Designing an antibody Fv against a DUF1488 protein

A tyrosine on a helix, with a lysine and a glutamate about a turn away, is the landmark of this site on a DUF1488 domain-containing protein from Burkholderiales. Every structure and binding effect described here is computed, not measured.

Target sequence: MSQQPFFDHASSSVRFWVQIDAHWVAASIRKEVLHYYYRPDAQGEDPMETYRSHRDDIEAAVRQRIAQGAREPVMVRETDLPPP

Starting Fv: VH: QVQLVQSGAEVKKPGASVKVSCKASGYTLTGDIINWVRQAPRQGLEWMGMILPRRNIIRYAQKFKDRVTMTRDTSTSTVYMELSSLRSEDTAVYYCARGNLDSPVATGFDYWGQGTLVTVSS VL: DIVMTQTPLSLSVTPGQPASISCRSSESLEGSPYANYFYWYLHKPGQPPQLLIYLVSNRFSGVPDRFSGSGSGTDFTLKISRVEAEDVGVYYCMQLGPDSATFGGGTKVEIK

This is the structural model for those sequences.
Amino acid sequence: MSQQPFFDHASSSVRFWVQIDAHWVAASIRKEVLHYYYRPDAQGEDPMETYRSHRDDIEAAVRQRIAQGAREPVMVRETDLPPP
Amino acid sequence: QVQLVQSGAEVKKPGASVKVSCKASGYTLTGDIINWVRQAPRQGLEWMGMILPRRNIIRYAQKFKDRVTMTRDTSTSTVYMELSSLRSEDTAVYYCARGNLDSPVATGFDYWGQGTLVTVSS
Amino acid sequence: DIVMTQTPLSLSVTPGQPASISCRSSESLEGSPYANYFYWYLHKPGQPPQLLIYLVSNRFSGVPDRFSGSGSGTDFTLKISRVEAEDVGVYYCMQLGPDSATFGGGTKVEIK
Repeated sequence: MSQQPFFDHASSSVRFWVQIDAHWVAASIRKEVLHYYYRPDAQGEDPMETYRSHRDDIEAAVRQRIAQGAREPVMVRETDLPPP
Repeated sequence: QVQLVQSGAEVKKPGASVKVSCKASGYTLTGDIINWVRQAPRQGLEWMGMILPRRNIIRYAQKFKDRVTMTRDTSTSTVYMELSSLRSEDTAVYYCARGNLDSPVATGFDYWGQGTLVTVSS
Repeated sequence: DIVMTQTPLSLSVTPGQPASISCRSSESLEGSPYANYFYWYLHKPGQPPQLLIYLVSNRFSGVPDRFSGSGSGTDFTLKISRVEAEDVGVYYCMQLGPDSATFGGGTKVEIK
């Protein structure tokens, strides 16, 4: 059911899965959100590296969205992430 | 429905400054990048820079970086572009245009303001 | 500094006939996360520019299926399968990066 995170060129997003209550929740985060939130001064950075470096915060955002009633797939927004 | 409403036309003398406003109507500026694009008479579109108001991240086109200042007022969902040391070549229509971080068009400019004519003449 | 070169500069088309507009980037973005950040806009007289095609080939909401985009590397194309009177205006390509945008010089489309 779960898959390895990967970069989806069609959606320009890292796609990933978060385990919540024995279920894997599909989620995504757009590379622009990763850039402007975590790497605003970088050029040519790898969105997969940015995702991996901040995975705990990004997964926590997914859990919070699900707790607030979001349906999968959860598209993580900049406003879902803790202050830098 | 998303709307970007710009301030009215301006007439300026060379050497002056102009400050154009762009107000989001019907929503707040969450996740938006506001771009400024101008078009001089008989010329193409020219990108001037951008601001991400929520994070106050600002980037200027190299051509304008010494003369342009972009600012925001998040309480009124408004951004501003100020161009200083005006020349006759700065006569143009100035547009603000939205790119949204959560949009399926990525940060492409999906909504544009109505444009603000700035005329610089002696 | 990327330069986007559009051809032709103007195009006069008999209604119902196809049109093709080319845009060439001075640098290839292949291998970059922004390789597919390529857009087409239409600027009609008296209106702000409007988005037609996003991410190389996707039609924006409300854009008729007679518009199509394609391309990769340095070469991109907008095609109109049957030009209609409402398609008159200036077409611009745009390449978008994280901290920049670059427009082509524009292609004026007129009806013969």

Binder residues are marked VH or VL and numbered sequentially along each chain. Each mutant is made from, and compared with, the best design so far, called the incumbent. The starting Fv has no reliably predicted pose.

1. VH D102N with VL P33V is expected to help, and this mutant becomes the incumbent. A pose emerges in which VH N102, in CDR-H3, rests against target R77, while VL V33, in CDR-L1, meets target F7, K31 and P47. Valine plausibly suits this largely nonpolar patch, but either substitution could be responsible.

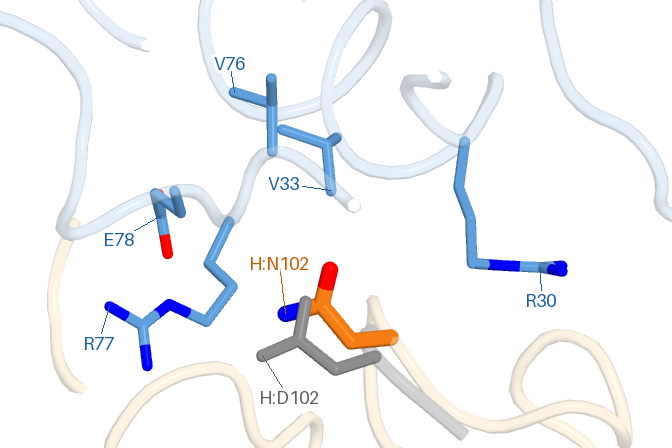
VH D102N near target R30, R77 and E78, with the old side chain gray, the new one orange and target residues blue. The close-ups each come from a single predicted structure, whose polar contacts are dashed; only those that persist from model to model count as bonds in the text.

2. Combining VH R54N, VH L101H and VL V33Y is expected to hurt. In the incumbent, VH R54 touches target T79, VH L101 lies against target E32, Y36 and E78, and VL V33 covers the patch around target F7. The mutant cannot be placed reliably, and the three effects cannot be separated.

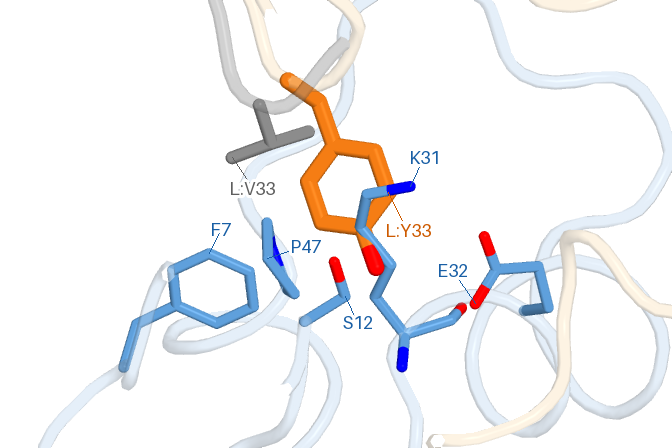
VL V33Y, overlaid on the earlier pose, near target F7, K31 and P47.

3. VH M50H, in CDR-H2, is expected to hurt badly. The methionine packs against target Y36, and with histidine no dependable pose remains. A flexible, nonpolar side chain probably fits the tyrosine better than a rigid, polar ring.

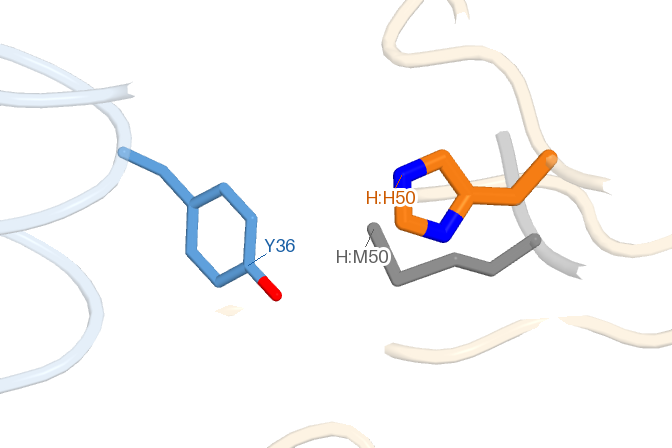
VH M50H beside target Y36.

4. VH L52H, in the same loop, is expected to hurt. This leucine also contacts target Y36, and the pose again becomes uncertain, suggesting that the tyrosine prefers hydrophobic neighbours.

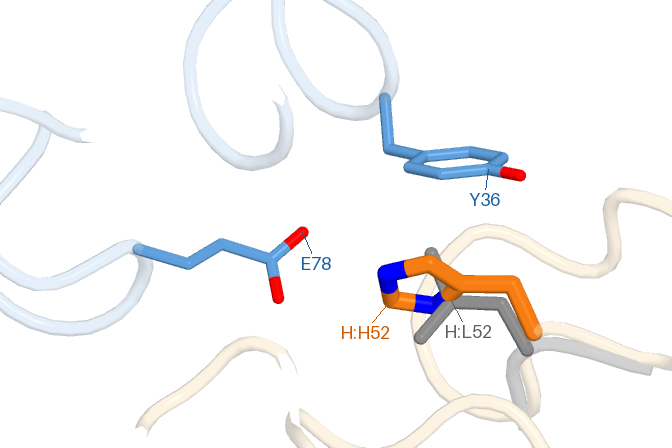
VH L52H, overlaid on the earlier pose, with target Y36 and E78.

5. Together, VH R59L and VH T107N are expected to hurt greatly. VH R59 forms a salt bridge with target D41 and a hydrogen bond to the backbone of target P40, while VH T107 touches target E32. Leucine can make neither polar bond, which may explain the loss of a clear pose, though the asparagine could contribute.

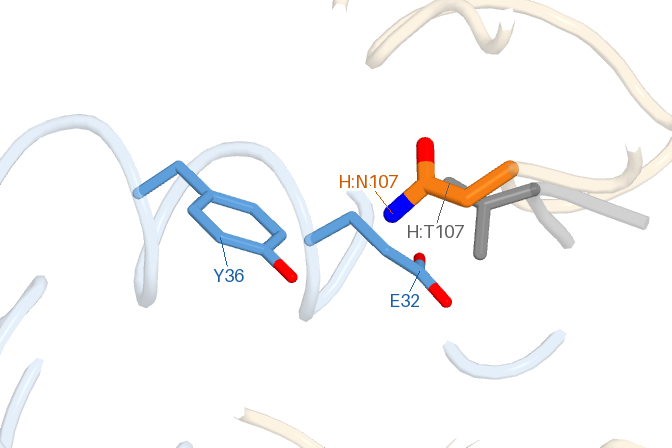
VH T107N near target E32 and Y36.

6. VH M50V with the reversion VH N102D is expected to hurt severely. The pair alters the residues touching target Y36 and R77, and no convincing pose results. Valine may be too short to replace methionine, but its effect is not isolated.

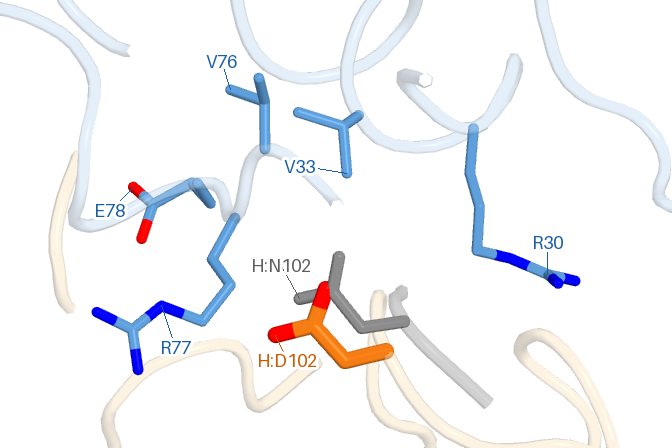
VH N102D near target R30, R77 and E78.

7. VH R54Q with VH N102Y is expected to make little difference, so the incumbent stays. The pose changes: contacts with target T79 and R77 give way to VH Q54 grazing target H23 and VH Y102 lying against target W17. Similar outcomes can therefore conceal different binding geometries.

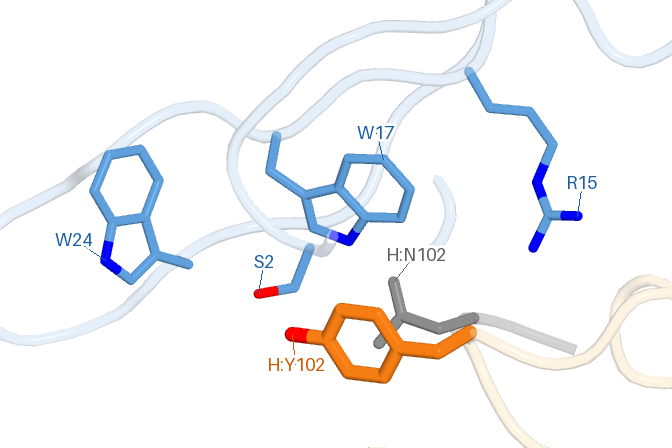
VH N102Y near target R15, W17 and W24, with the old binder overlaid on the new pose.

8. On its own, VH L101N is expected to hurt a great deal. The leucine contacts target E32, Y36 and E78 while its backbone hydrogen-bonds to target R30. Asparagine is similar in size yet leaves the pose unresolved, so nonpolar surface probably matters here.

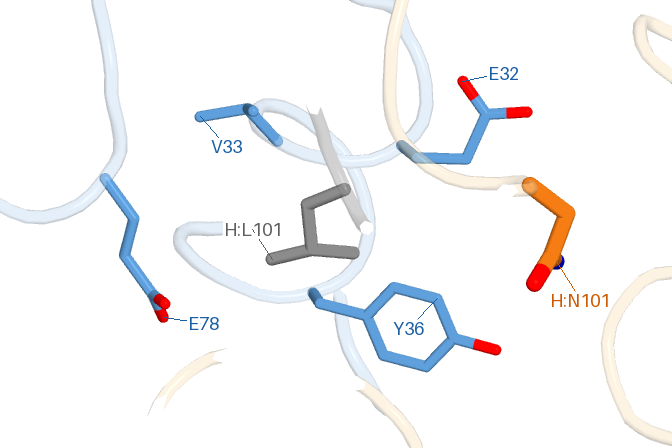
VH L101N, overlaid on the earlier pose, among target E32, Y36 and E78.

9. VH G31A, in CDR-H1, is expected to be neutral and is not kept. Glycine and alanine both merely brush target E78, so the added methyl seems to have little to do.

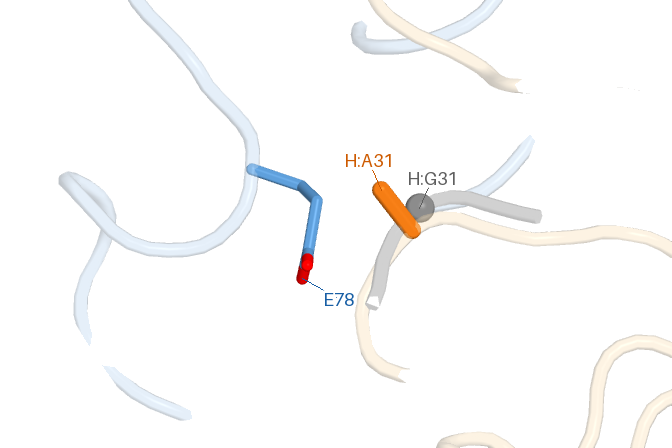
VH G31A beside target E78.

10. VH A106P, in CDR-H3, is expected to help greatly and is carried forward. Alanine only skims target R30 and E32, whereas proline settles against target S12 and R30. VH R54 gains a salt bridge to target E78 and a hydrogen bond to its backbone, and the VH N100 backbone now bonds to target R30. In exchange, VH L101 leaves target Y36 and E78, and VH T107 leaves target E32. Proline may stiffen the loop in a favorable shape.

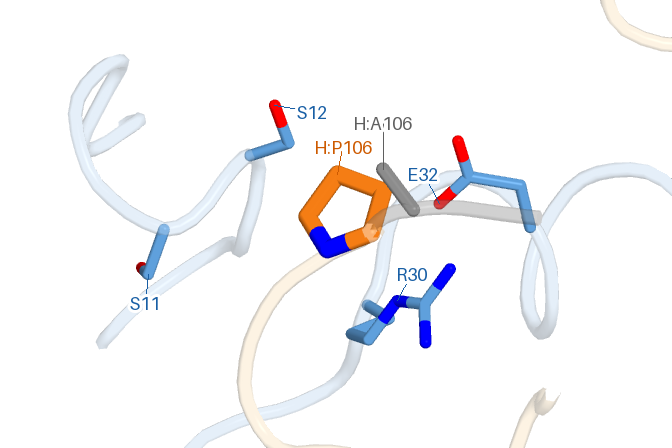
VH A106P with target S12, R30 and E32.

11. Pairing VH V105M with VH P106H is expected to hurt heavily. The valine and proline sit against target S11, S12 and R30, and their replacements yield no trustworthy pose. The larger side chains may not fit, or the loop may need proline's rigidity.

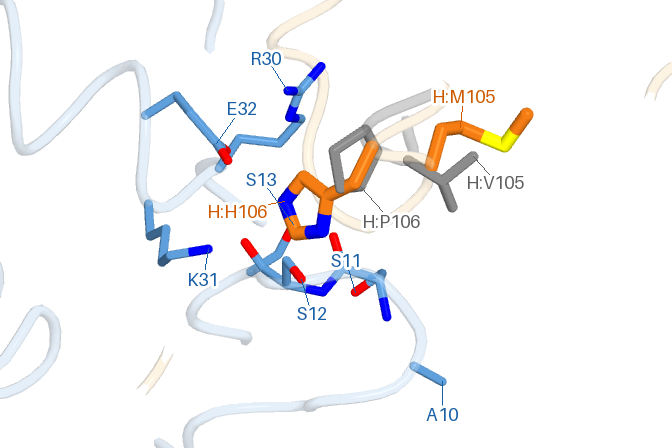
VH V105M and P106H, overlaid on the earlier pose, near target S11, S12 and R30.

12. VH P104E, VL Y37D and VL P98Y are jointly expected to help, giving a new incumbent. VL D37 trades the tyrosine's packing and hydrogen bonds with target S12, K31 and E32 for a salt bridge to K31, despite the like charge of E32 nearby. In CDR-L3, VL Y98 keeps proline's contact with target H35 and its backbone hydrogen bond to target Y36, and also reaches target K31 and E32. VH E104 makes only glancing contacts where proline packs against target M75. No single substitution can claim the gain.

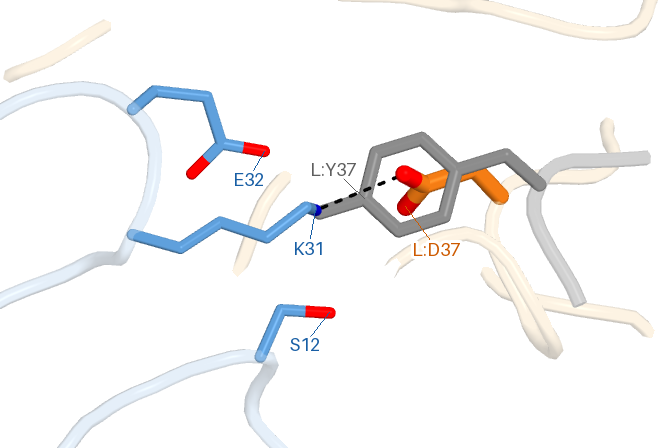
VL Y37D with target S12, K31 and E32.

13. A mutant carrying VH I57F, VL D37R and VL Y98N is expected to hurt sharply. VH F57 keeps target Y36 and adds P40. VL R37 pairs with target E32 but faces the positive K31, and VL N98 loses the tyrosine's packing on both. Despite new contacts elsewhere, VL V33 leaves target F7 and K31, and VL N36 loses its hydrogen bond to the target H9 backbone. Disruption around the lysine is a plausible cause.

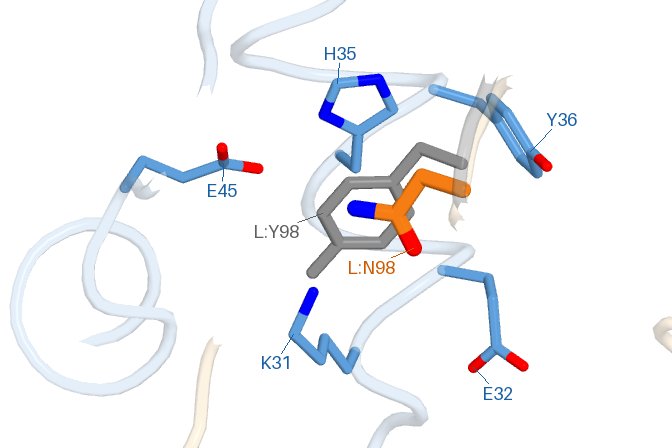
VL Y98N near target K31, E32, H35 and Y36.

14. Little change is expected from VH E104D, and the incumbent stands. The shorter acid packs against target M75, which glutamate only grazes, and VH L101 regains target Y36. Added contacts need not improve a design.

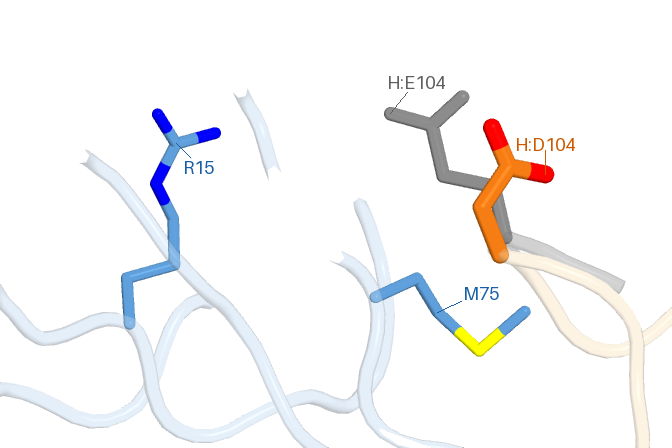
VH E104D with target R15 and M75.

15. VH I33W plus VL Y34V is expected to hurt considerably. Tryptophan, like isoleucine, touches target Y36, and VL V34 retains target K31 while adding P47, so the local contacts do not explain the result. The cost may lie nearby, where VL V33 loses target F7 and K31 and VL N36 loses target H9.

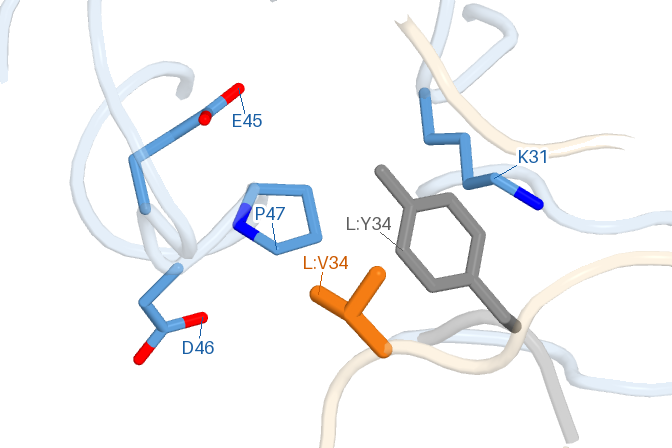
VL Y34V near target K31 and P47, with the old binder overlaid on the new pose.

16. VH L101D with VL N36S is expected to hurt badly. Leucine's packing on target E32 dwindles to a faint touch, and serine loses asparagine's bond to target H9. VH V105 also leaves target S11, and VL V33 and Y34 leave target K31. Aspartate may be repelled by target E32, though both substitutions could matter.

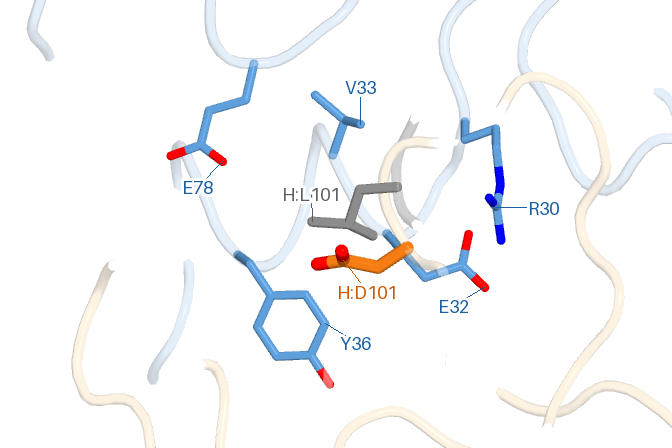
VH L101D among target R30, E32 and V33.

17. VH L52M, VH R54K and VL N36L in combination are expected to hurt. Methionine still meets target Y36, but VH M50 no longer does. Lysine keeps the salt bridge to target E78 without arginine's bond to its backbone or contact with T79, although the VH G31 backbone gains a bond to E78. Leucine's side chain cannot hydrogen-bond to target H9, and VL V33 slips off target F7 and K31. Any of these losses could contribute.

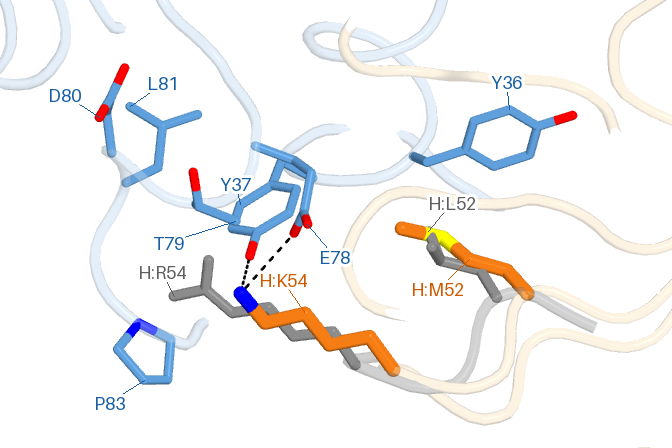
VH R54K and L52M near target Y36, E78 and T79.

18. VL D99T, in CDR-L3, is expected to hurt. Aspartate only brushes target H35 and Y36, and threonine makes no lasting contact. The effect is probably indirect, since CDR-L1 loses the VL V33 contacts with target F7 and K31 and the VL N36 bond to target H9.

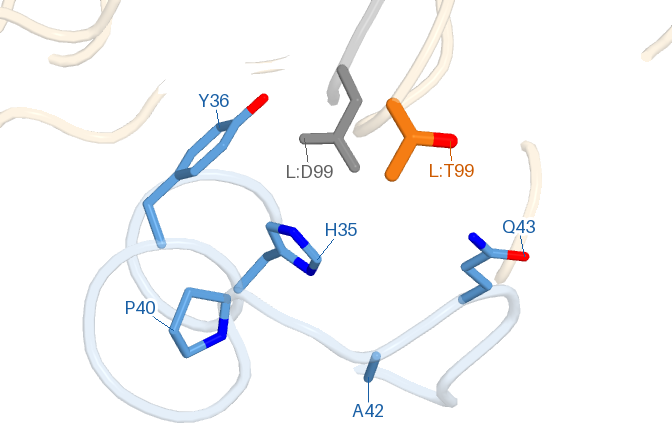
VL D99T near target H35, Y36 and P40.

The best design is mutant 12, which is predicted to bind far better than the start. It carries VH D102N, P104E and A106P with VL P33V, Y37D and P98Y.

Final Fv: VH: QVQLVQSGAEVKKPGASVKVSCKASGYTLTGDIINWVRQAPRQGLEWMGMILPRRNIIRYAQKFKDRVTMTRDTSTSTVYMELSSLRSEDTAVYYCARGNLNSEVPTGFDYWGQGTLVTVSS VL: DIVMTQTPLSLSVTPGQPASISCRSSESLEGSVYANDFYWYLHKPGQPPQLLIYLVSNRFSGVPDRFSGSGSGTDFTLKISRVEAEDVGVYYCMQLGYDSATFGGGTKVEIK

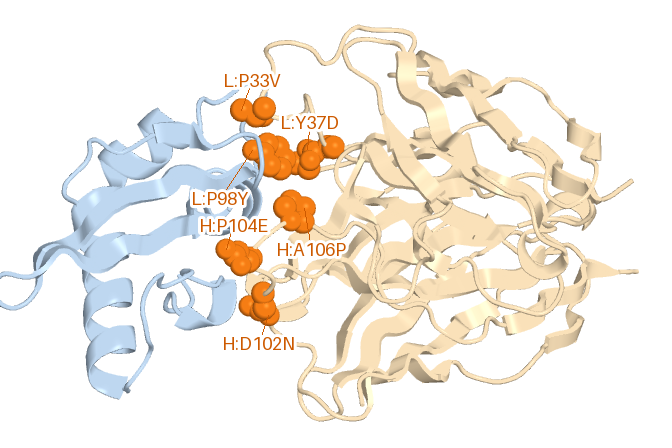
The final complex, with the target pale blue, the binder pale orange and side chains that differ from the start as orange spheres.

The predictions favor aliphatic side chains around target Y36, supplied by VH I33, M50, L52 and I57. Beside them, arginines provide polar links: VH R54 to target E78, VH R59 to target D41, and VH R55 to the backbone of target Y36 and Y37. In CDR-H3 they favor leucine at VH 101, a compact valine at VH 105 and, most clearly, proline at VH 106, with the loop backbone bonding to target R30. VH 31 and 104 tolerate conservative changes.

Around target K31, the favored set is a nonpolar VL V33, an acidic VL D37 and aromatic VL Y34 and Y98, with VL N36 bonding to target H9, although this evidence comes from combined substitutions. VL D99 is worth keeping despite its slight contact. The predictions argue against histidine at VH 50 or 52, polar residues at VH 101, added bulk across VH 105 and 106, and changes that loosen CDR-L1 from target F7, H9 and K31.